How does a small helical protein grip a surface where oily side chains sit among charged ones? Covering nonpolar atoms is generally favorable, but covering a charge takes away its water, so shape and polarity have to be matched together. The surface here belongs to a coiled-coil protein from Legionella israelensis, and the binder is a 93-residue minibinder. All structures and all effects on binding described here come from computation, and none from measurement.

The target sequence is: MPKTFFSHRPTEEGYEVVRKRVEKELEAVRKQMKCTKEERMLYSQESNSGDSADRAGCFMALEQLRAREGELEKSEAKLEAELIELLKEGKEASQKNDFFI

The starting binder, which is the first lead, is: SRERYDELVARAERLLEQFREAAERGEEPTPESDRLARELAGIIGELVRLAKGSEELRLQVGVLRAQATSSEPEVSHQLRVAIFFAWRDARRA

Structure prediction before any mutation:
Amino acid sequence: MPKTFFSHRPTEEGYEVVRKRVEKELEAVRKQMKCTKEERMLYSQESNSGDSADRAGCFMALEQLRAREGELEKSEAKLEAELIELLKEGKEASQKNDFFI
Amino acid sequence: SRERYDELVARAERLLEQFREAAERGEEPTPESDRLARELAGIIGELVRLAKGSEELRLQVGVLRAQATSSEPEVSHQLRVAIFFAWRDARRA
């Protein structure tokens, strides 16, 4: 195999920067999920009161909040998978740093 | 009055459009966007009060509130919660 030294053979420092970025994104997604759940609980508690227009308004908000929660769950799963791969690659890069020294 | 109601709906729709466009551009929240978000919450509360006694108008307010719920994070969670309680309290009065 020809030697390829592309600019991005990850080092421990490079993995750390990318890992922290993914962790920040994951934290932001989880915060949004918590907020969305709290808002959904508020509308759920109110969904059986008032006239038909008030209930319809609650159900519209609940439907949108459930859809948003579904998209956030997909994003969370993607970021978690990315984090797992980054931790695996970071471990490999750390071993290679010892070799390069 | 219905004229004031319609004016506030139009203003709320313009604010929601501005938040949507800012989110598409990836813009960060600013003091101005925070001020506009508080204005939106105030408009929703007033619309709830003006819609008292009209099922049709209250449904329309529900649609506007749902649009704020689906907005990008620039309409903060706390303001969306404040909009919820303003709506609930006005409805129960």
């Amino acid at each position: 195999m020809p030697k390829t030294f592309f600019s991005h053979r990850p080092t421990e420092e490079g993995y750390e920067v990318v890992r922290k970025r993914v962790e920040k994104e994951l934290e932001a997604v989880r915060k949004q999920m918590k907020c969305t759940k709290e808002e959904r609980m508020l509308y759920s508690q109110e969904s059986n009161s008032g006239d038909s227009a008030d209930r319809a308004g609650c159900f519209m908000a609940l439907e949108q909040l459930r859809a948003r929660e579904g998209e956030l769950e997909k994003s969370e799963a993607k970021l978690e998978a990315e984090l797992i791969e980054l931790l695996k690659e970071g471990k490999e890069a750390s071993q290679k740093n010892d070799f390069f020294i | 009055s219905r004229e004031r109601y319609d004016e506030l709906v139009a203003r709320a729709e313009r604010l929601l459009e501005q938040f949507r466009e800012a989110a598409e551009r990836g813009e960060e929240p600013t003091p101005e966007s925070d001020r506009l978000a508080r204005e939106l919450a105030g408009i929703i509360g007033e619309l709830v009060r003006l819609a008292k006694g009209s099922e049709e108008l209250r449904l329309q307010v529900g649609v506007l509130r749902a649009q704020a719920t689906s907005s990008e994070p620039e309409v903060s969670h706390q303001l969306r919660v404040a909009i919820f309680f303003a709506w609930r309290d006005a409805r129960r009065a």

What does A66I do at a spot where the binder's Ala66, on helix 3, rests against target Met60? Predicted affinity is essentially unchanged, so the starting design remains the current lead. Ile66 touches the same methionine, while binder Arg65 loses its packing with target Tyr43. The extra carbons find no new partner, which may be why they bring no gain.

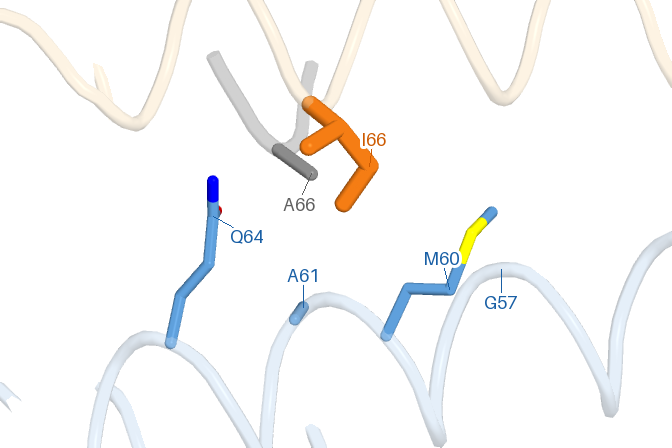
Close-up of A66I near target Gly57, Met60, Ala61 and Gln64, with the old side chain in gray, the new one in orange and the target's residues in blue. Throughout, dashed lines are the polar contacts of just the one model drawn; only those that persist from model to model count as bonds in the text.

Binder Thr69, also on helix 3, lies against target Leu65. How does T69V fare? This mutant is a better predicted binder and becomes the current lead. Val69 keeps the leucine contact, although binder Arg91 loses a hydrogen bond to target Ser49. Valine has nearly the shape of threonine, with a methyl in place of the hydroxyl, so the likely benefit is a fully nonpolar surface beside a nonpolar neighbor.

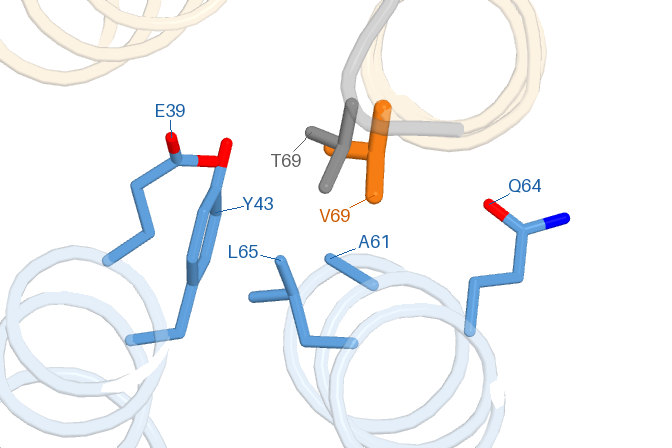
Close-up of T69V with target Glu39, Tyr43, Ala61, Gln64 and Leu65.

What follows from V69T+R80K, given that Val69 contacts target Leu65, and Arg80 on helix 4 forms a salt bridge with target Glu39 while sitting near the like charge of target Arg68? Predicted binding is weaker, and the lead keeps Val69 and Arg80. Thr69 only grazes target Tyr43, Ala61 and Leu65. Lys80 still touches Glu39 and stays near Arg68, but has no salt bridge. Binder Glu55 and Arg58 also lose their bonds to target Ser52 and Asp54, respectively. Undoing T69V could account for the decline, so the lysine's share is unknown.

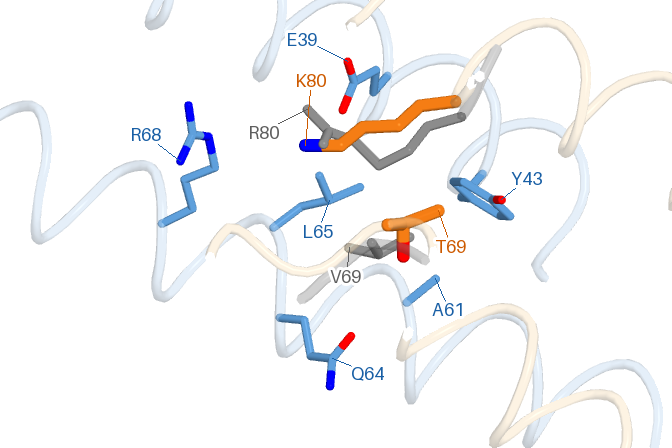
Close-up of V69T+R80K with target Glu39, Tyr43, Ala61, Gln64, Leu65 and Arg68.

On helix 4, binder Trp87 lies against target Glu46, Asp54 and Cys58. What is the effect of W87K? The mutant is a far poorer predicted binder and is dropped. Its placement on the target is too uncertain for new contacts to be described. Lysine could in principle pair with either acid, but a thin, flexible chain probably cannot replace the broad surface of an indole ring.

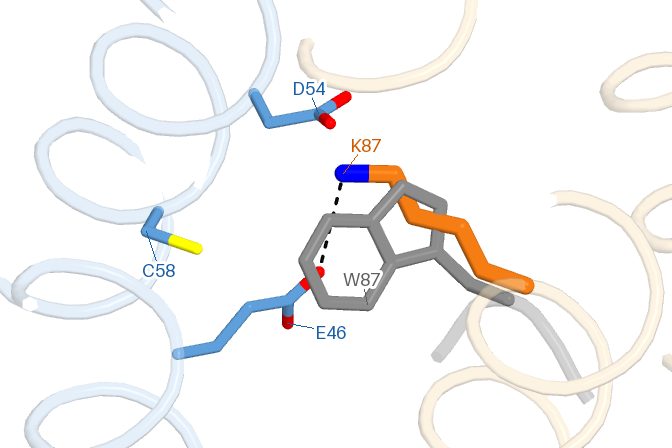
Close-up of W87K with target Glu46, Asp54 and Cys58.

How does R80H compare with the current lead, whose Arg80 pairs with target Glu39 close to target Arg68? Predicted affinity decreases, so arginine stays. His80 touches Glu39 and hydrogen-bonds to it, and the repulsive pairing with Arg68 is gone, but so is the salt bridge. A shorter, mostly neutral side chain seems to give up more attraction than it saves in repulsion.

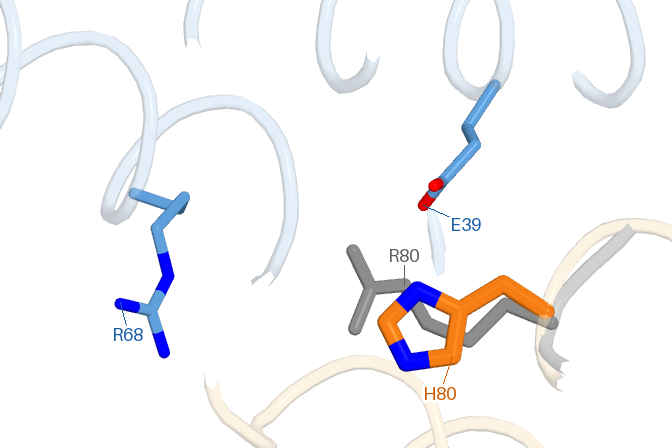
Close-up of R80H with target Glu39 and Arg68.

Binder Phe84, on helix 4, sits against target Leu42, Tyr43 and Glu46. What happens with F84W? The edit is predicted to weaken binding greatly and is not kept. Trp84 retains those neighbors and adds hydrogen bonds to Glu46 and the Leu42 backbone, while binder Arg65 gains a salt bridge with Glu46. However, binder Trp87 leaves target Cys58, Arg88 no longer rests on Glu46, and Arg91 loses its salt bridge to that acid. The larger ring probably disturbs the surrounding fit by more than its new bonds repay.

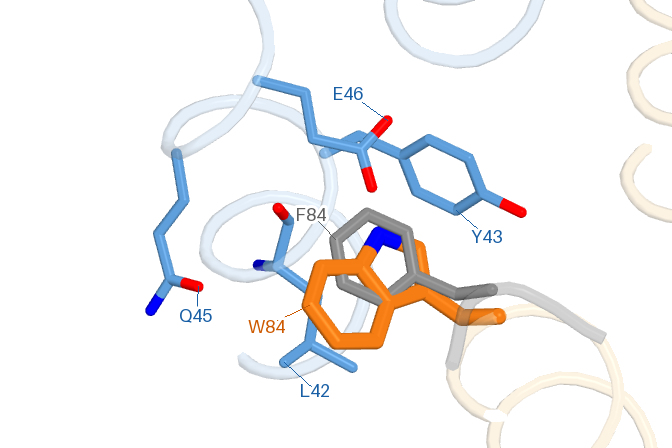
Close-up of F84W with target Leu42, Tyr43, Gln45 and Glu46.

Where does E55S leave the design, when binder Glu55 on helix 3 hydrogen-bonds to target Ser52? Predicted binding is about the same, and the current lead stands. Ser55 merely brushes target Ala53, the hydrogen bond disappears, and binder Leu59 loses contact with Ala53. These interactions apparently contribute little, perhaps because water can readily replace a polar partner here.

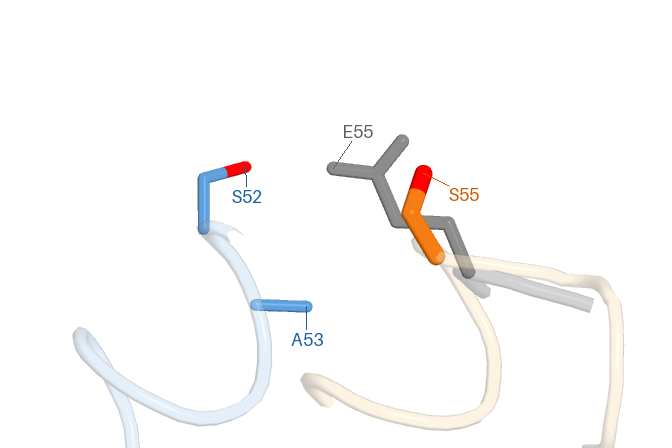
Close-up of E55S with target Ser52 and Ala53.

What does V69W make of the contact between binder Val69 and target Leu65? This mutant is a poorer predicted binder, so valine remains. Trp69 has no hold on Leu65 and makes only a glancing contact with target Gln64. Taken with the threonine result, this suggests that the spot suits a side chain that is both nonpolar and compact.

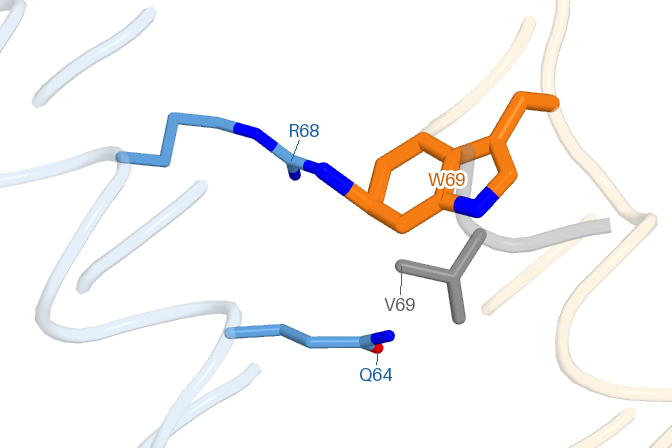
Close-up of V69W with target Gln64 and Arg68, the old binder being laid onto the new pose.

Binder Glu24, on helix 1, has no lasting contact with the target. How does the charge reversal E24R play out? Predicted affinity hardly moves, and the edit is not carried forward. Arg24 makes no lasting contact either, so the charge at this position seems to matter little to the interface.

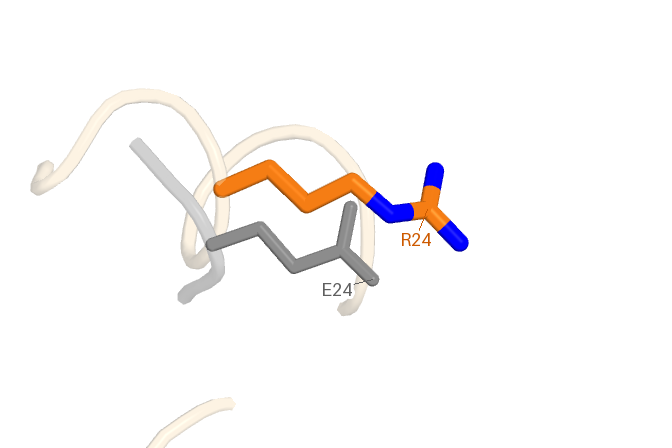
Close-up of E24R, with no target residue close enough to be drawn.

What comes of V63N+A66M on helix 3, where the lead's Val63 skims target Met60 and Ala66 rests against it? Predicted binding stays level, as does the choice of lead. Asn63 makes no persistent contact, whereas Met66 reaches target Met60, Ala61 and Gln64. A loss at one position might offset a gain at the other, or both might be unimportant; the pair cannot distinguish these readings.

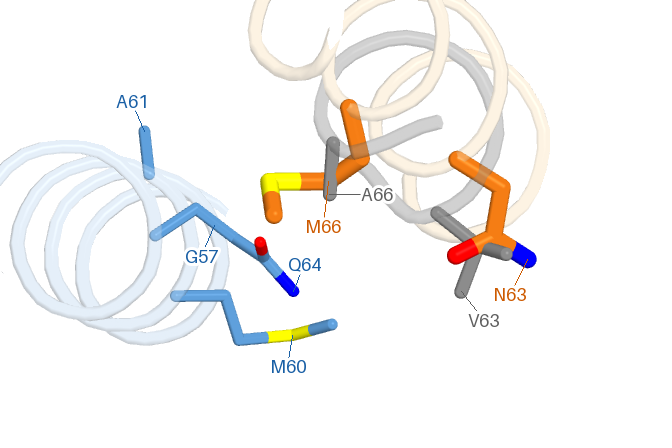
Close-up of V63N+A66M with target Gly57, Met60, Ala61 and Gln64.

Binder Arg65, on helix 3, leans on target Tyr43. What does R65M bring? The edit is predicted to strengthen binding, and this mutant takes over as the current lead. Met65 keeps the tyrosine contact. Elsewhere, binder Glu55 gains packing with target Ala53, Val69 with target Ala61 and Arg91 with target Glu46, while Trp87 loses it with target Asp54. Methionine plausibly offers the aromatic ring a similarly long, flexible chain without the cost of partly burying a charge.

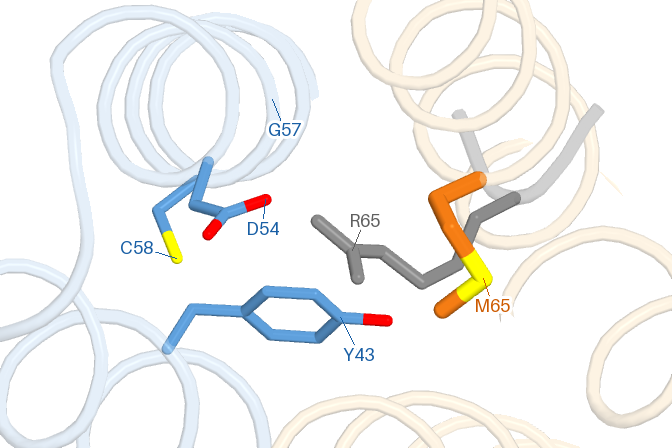
Close-up of R65M with target Tyr43, Asp54, Gly57 and Cys58.

On helix 3, binder Arg58 forms salt bridges with target Asp51 and Asp54, and Ala66 touches target Met60. How does R58H+A66Y perform? Predicted affinity decreases sharply, and neither edit is kept. His58 loses the salt bridges and lies only loosely beside target Ala53 and Asp54. Tyr66 contacts Met60 and target Gln64, binder Ser70 also meets Gln64, and Trp87 regains Asp54. The lost charge pairing is a plausible cause, but a rigid tyrosine might also crowd a position that accepts isoleucine, and neither edit is tested alone.

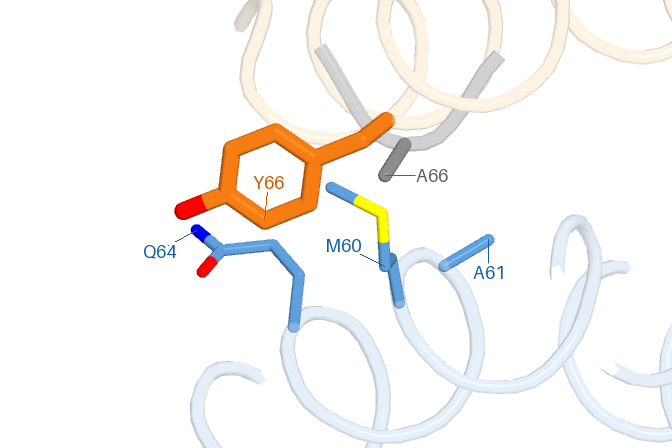
Close-up of the A66Y edit with target Met60, Ala61 and Gln64.

What about V9R+R91K, where Val9 on helix 1 has no regular target contact and Arg91 on helix 4 lies against target Glu46 and Asp54, forming salt bridges with both? Predicted binding is stronger, and both edits pass into the current lead. Arg9 likewise stays clear of the target. Lys91 still touches both acids but bridges only to Glu46, while binder Arg58 loses its bridge to target Asp51 and Leu59 its contact with target Ala53. The contacts do not explain the gain, and neither edit can be credited separately.

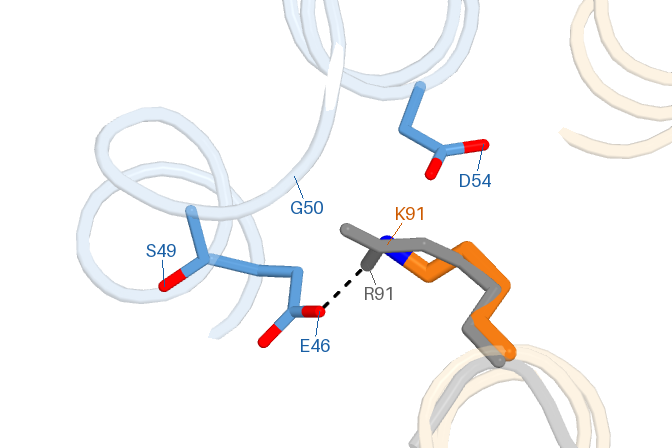
Close-up of the R91K edit with target Glu46, Ser49, Gly50 and Asp54.

Binder Glu72, in a loop, rests against target Arg68 and forms a salt bridge with it. What difference does E72Q make? Predicted affinity is much as before, so the lead retains glutamate. Gln72 keeps the packing and substitutes a hydrogen bond for the salt bridge. A neutral partner of similar shape appears to serve this arginine about equally well.

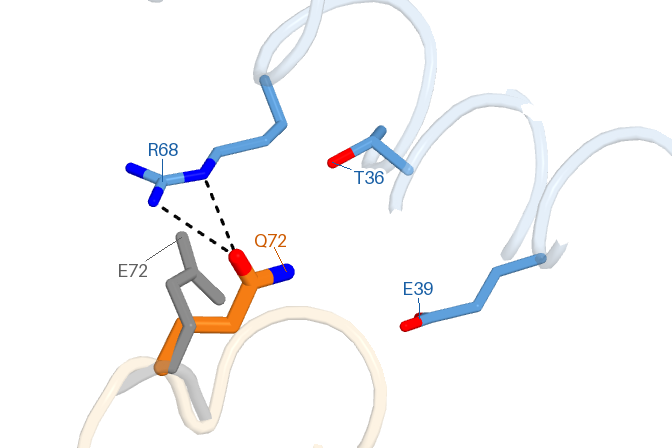
Close-up of E72Q with target Thr36, Glu39 and Arg68.

How does F84L turn out, given that binder Phe84 spans target Leu42, Tyr43 and Glu46? The edit is predicted to weaken binding, and phenylalanine stays. Leu84 holds on to Leu42 and Tyr43 but no longer reaches Glu46, and binder Ser70 loses a hydrogen bond to target Gln64. With leucine apparently covering too little and tryptophan apparently too bulky, the site seems to select for size and shape as well as hydrophobicity.

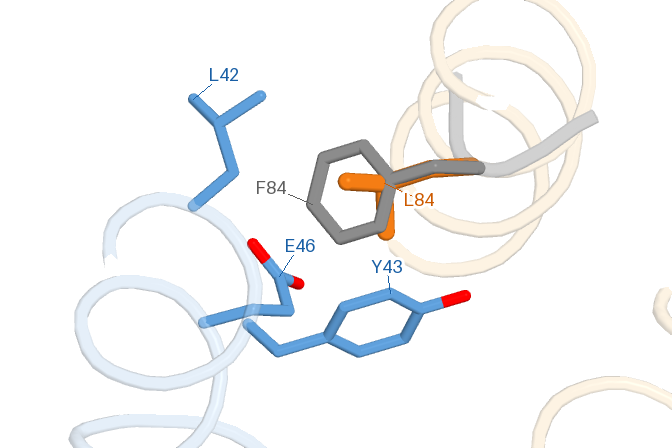
Close-up of F84L with target Leu42, Tyr43 and Glu46.

In the current lead, binder Glu55 touches target Ala53 and lies near the like charge of target Asp51. What results from E55D? Predicted binding is practically unchanged, and the edit is left out. Asp55 has the same Ala53 contact and the same acidic neighbor. Shortening the chain alters neither, which fits the earlier tolerance of serine here.

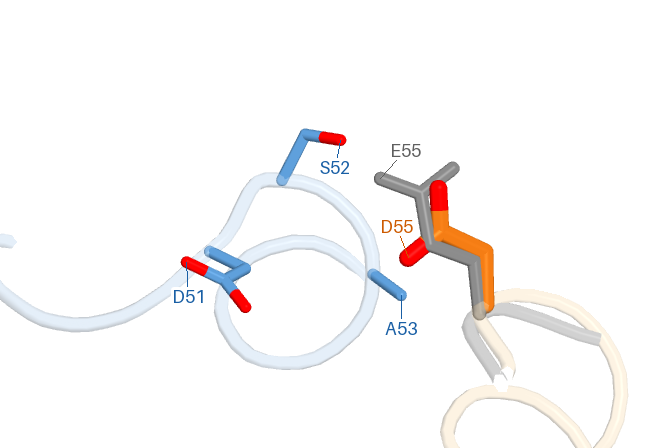
Close-up of E55D with target Asp51, Ser52 and Ala53.

The best design overall carries V9R+R65M+T69V+R91K. It is a far better predicted binder than the starting design, and its interface is modelled with confidence.

Its sequence is: SRERYDELRARAERLLEQFREAAERGEEPTPESDRLARELAGIIGELVRLAKGSEELRLQVGVLMAQAVSSEPEVSHQLRVAIFFAWRDAKRA

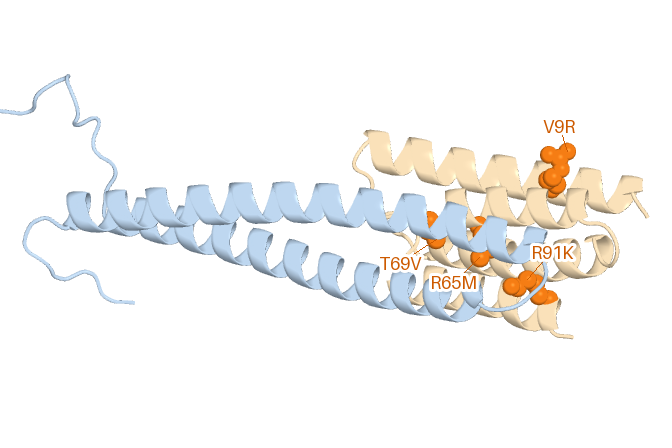
The whole final complex, with the target in pale blue, the binder in pale orange and the side chains that differ from the start as orange spheres.

What, then, does this target want from a binder? The predictions favor a nonpolar center supplied by helices 3 and 4. On helix 4, that means phenylalanine at 84 against target Leu42, Tyr43 and Glu46, and tryptophan at 87, which in the final model meets target Tyr43 and Cys58. On helix 3, it means methionine at 65 beside target Tyr43, and a compact valine at 69 among target Tyr43, Ala61, Gln64 and Leu65.

Around that center, the predictions favor positive side chains facing the target's acids: Arg80 for Glu39, Lys91 for Glu46 and probably Arg58 for Asp54, although the evidence at 58 and 91 comes only from paired edits. Binder His77, Val81, Phe85, Arg88 and Arg92 also make contacts, but their importance is untested. Positions 24, 55 and 72 tolerate the edits tried, and 66 accepts isoleucine without gain.

The changes to avoid, on these predictions, are lysine at 87, tryptophan or leucine at 84, threonine or tryptophan at 69, histidine at 80, and histidine at 58 together with tyrosine at 66. Extra bulk or extra hydrogen bonds are no guarantee of stronger predicted binding when they come at the expense of the surrounding fit.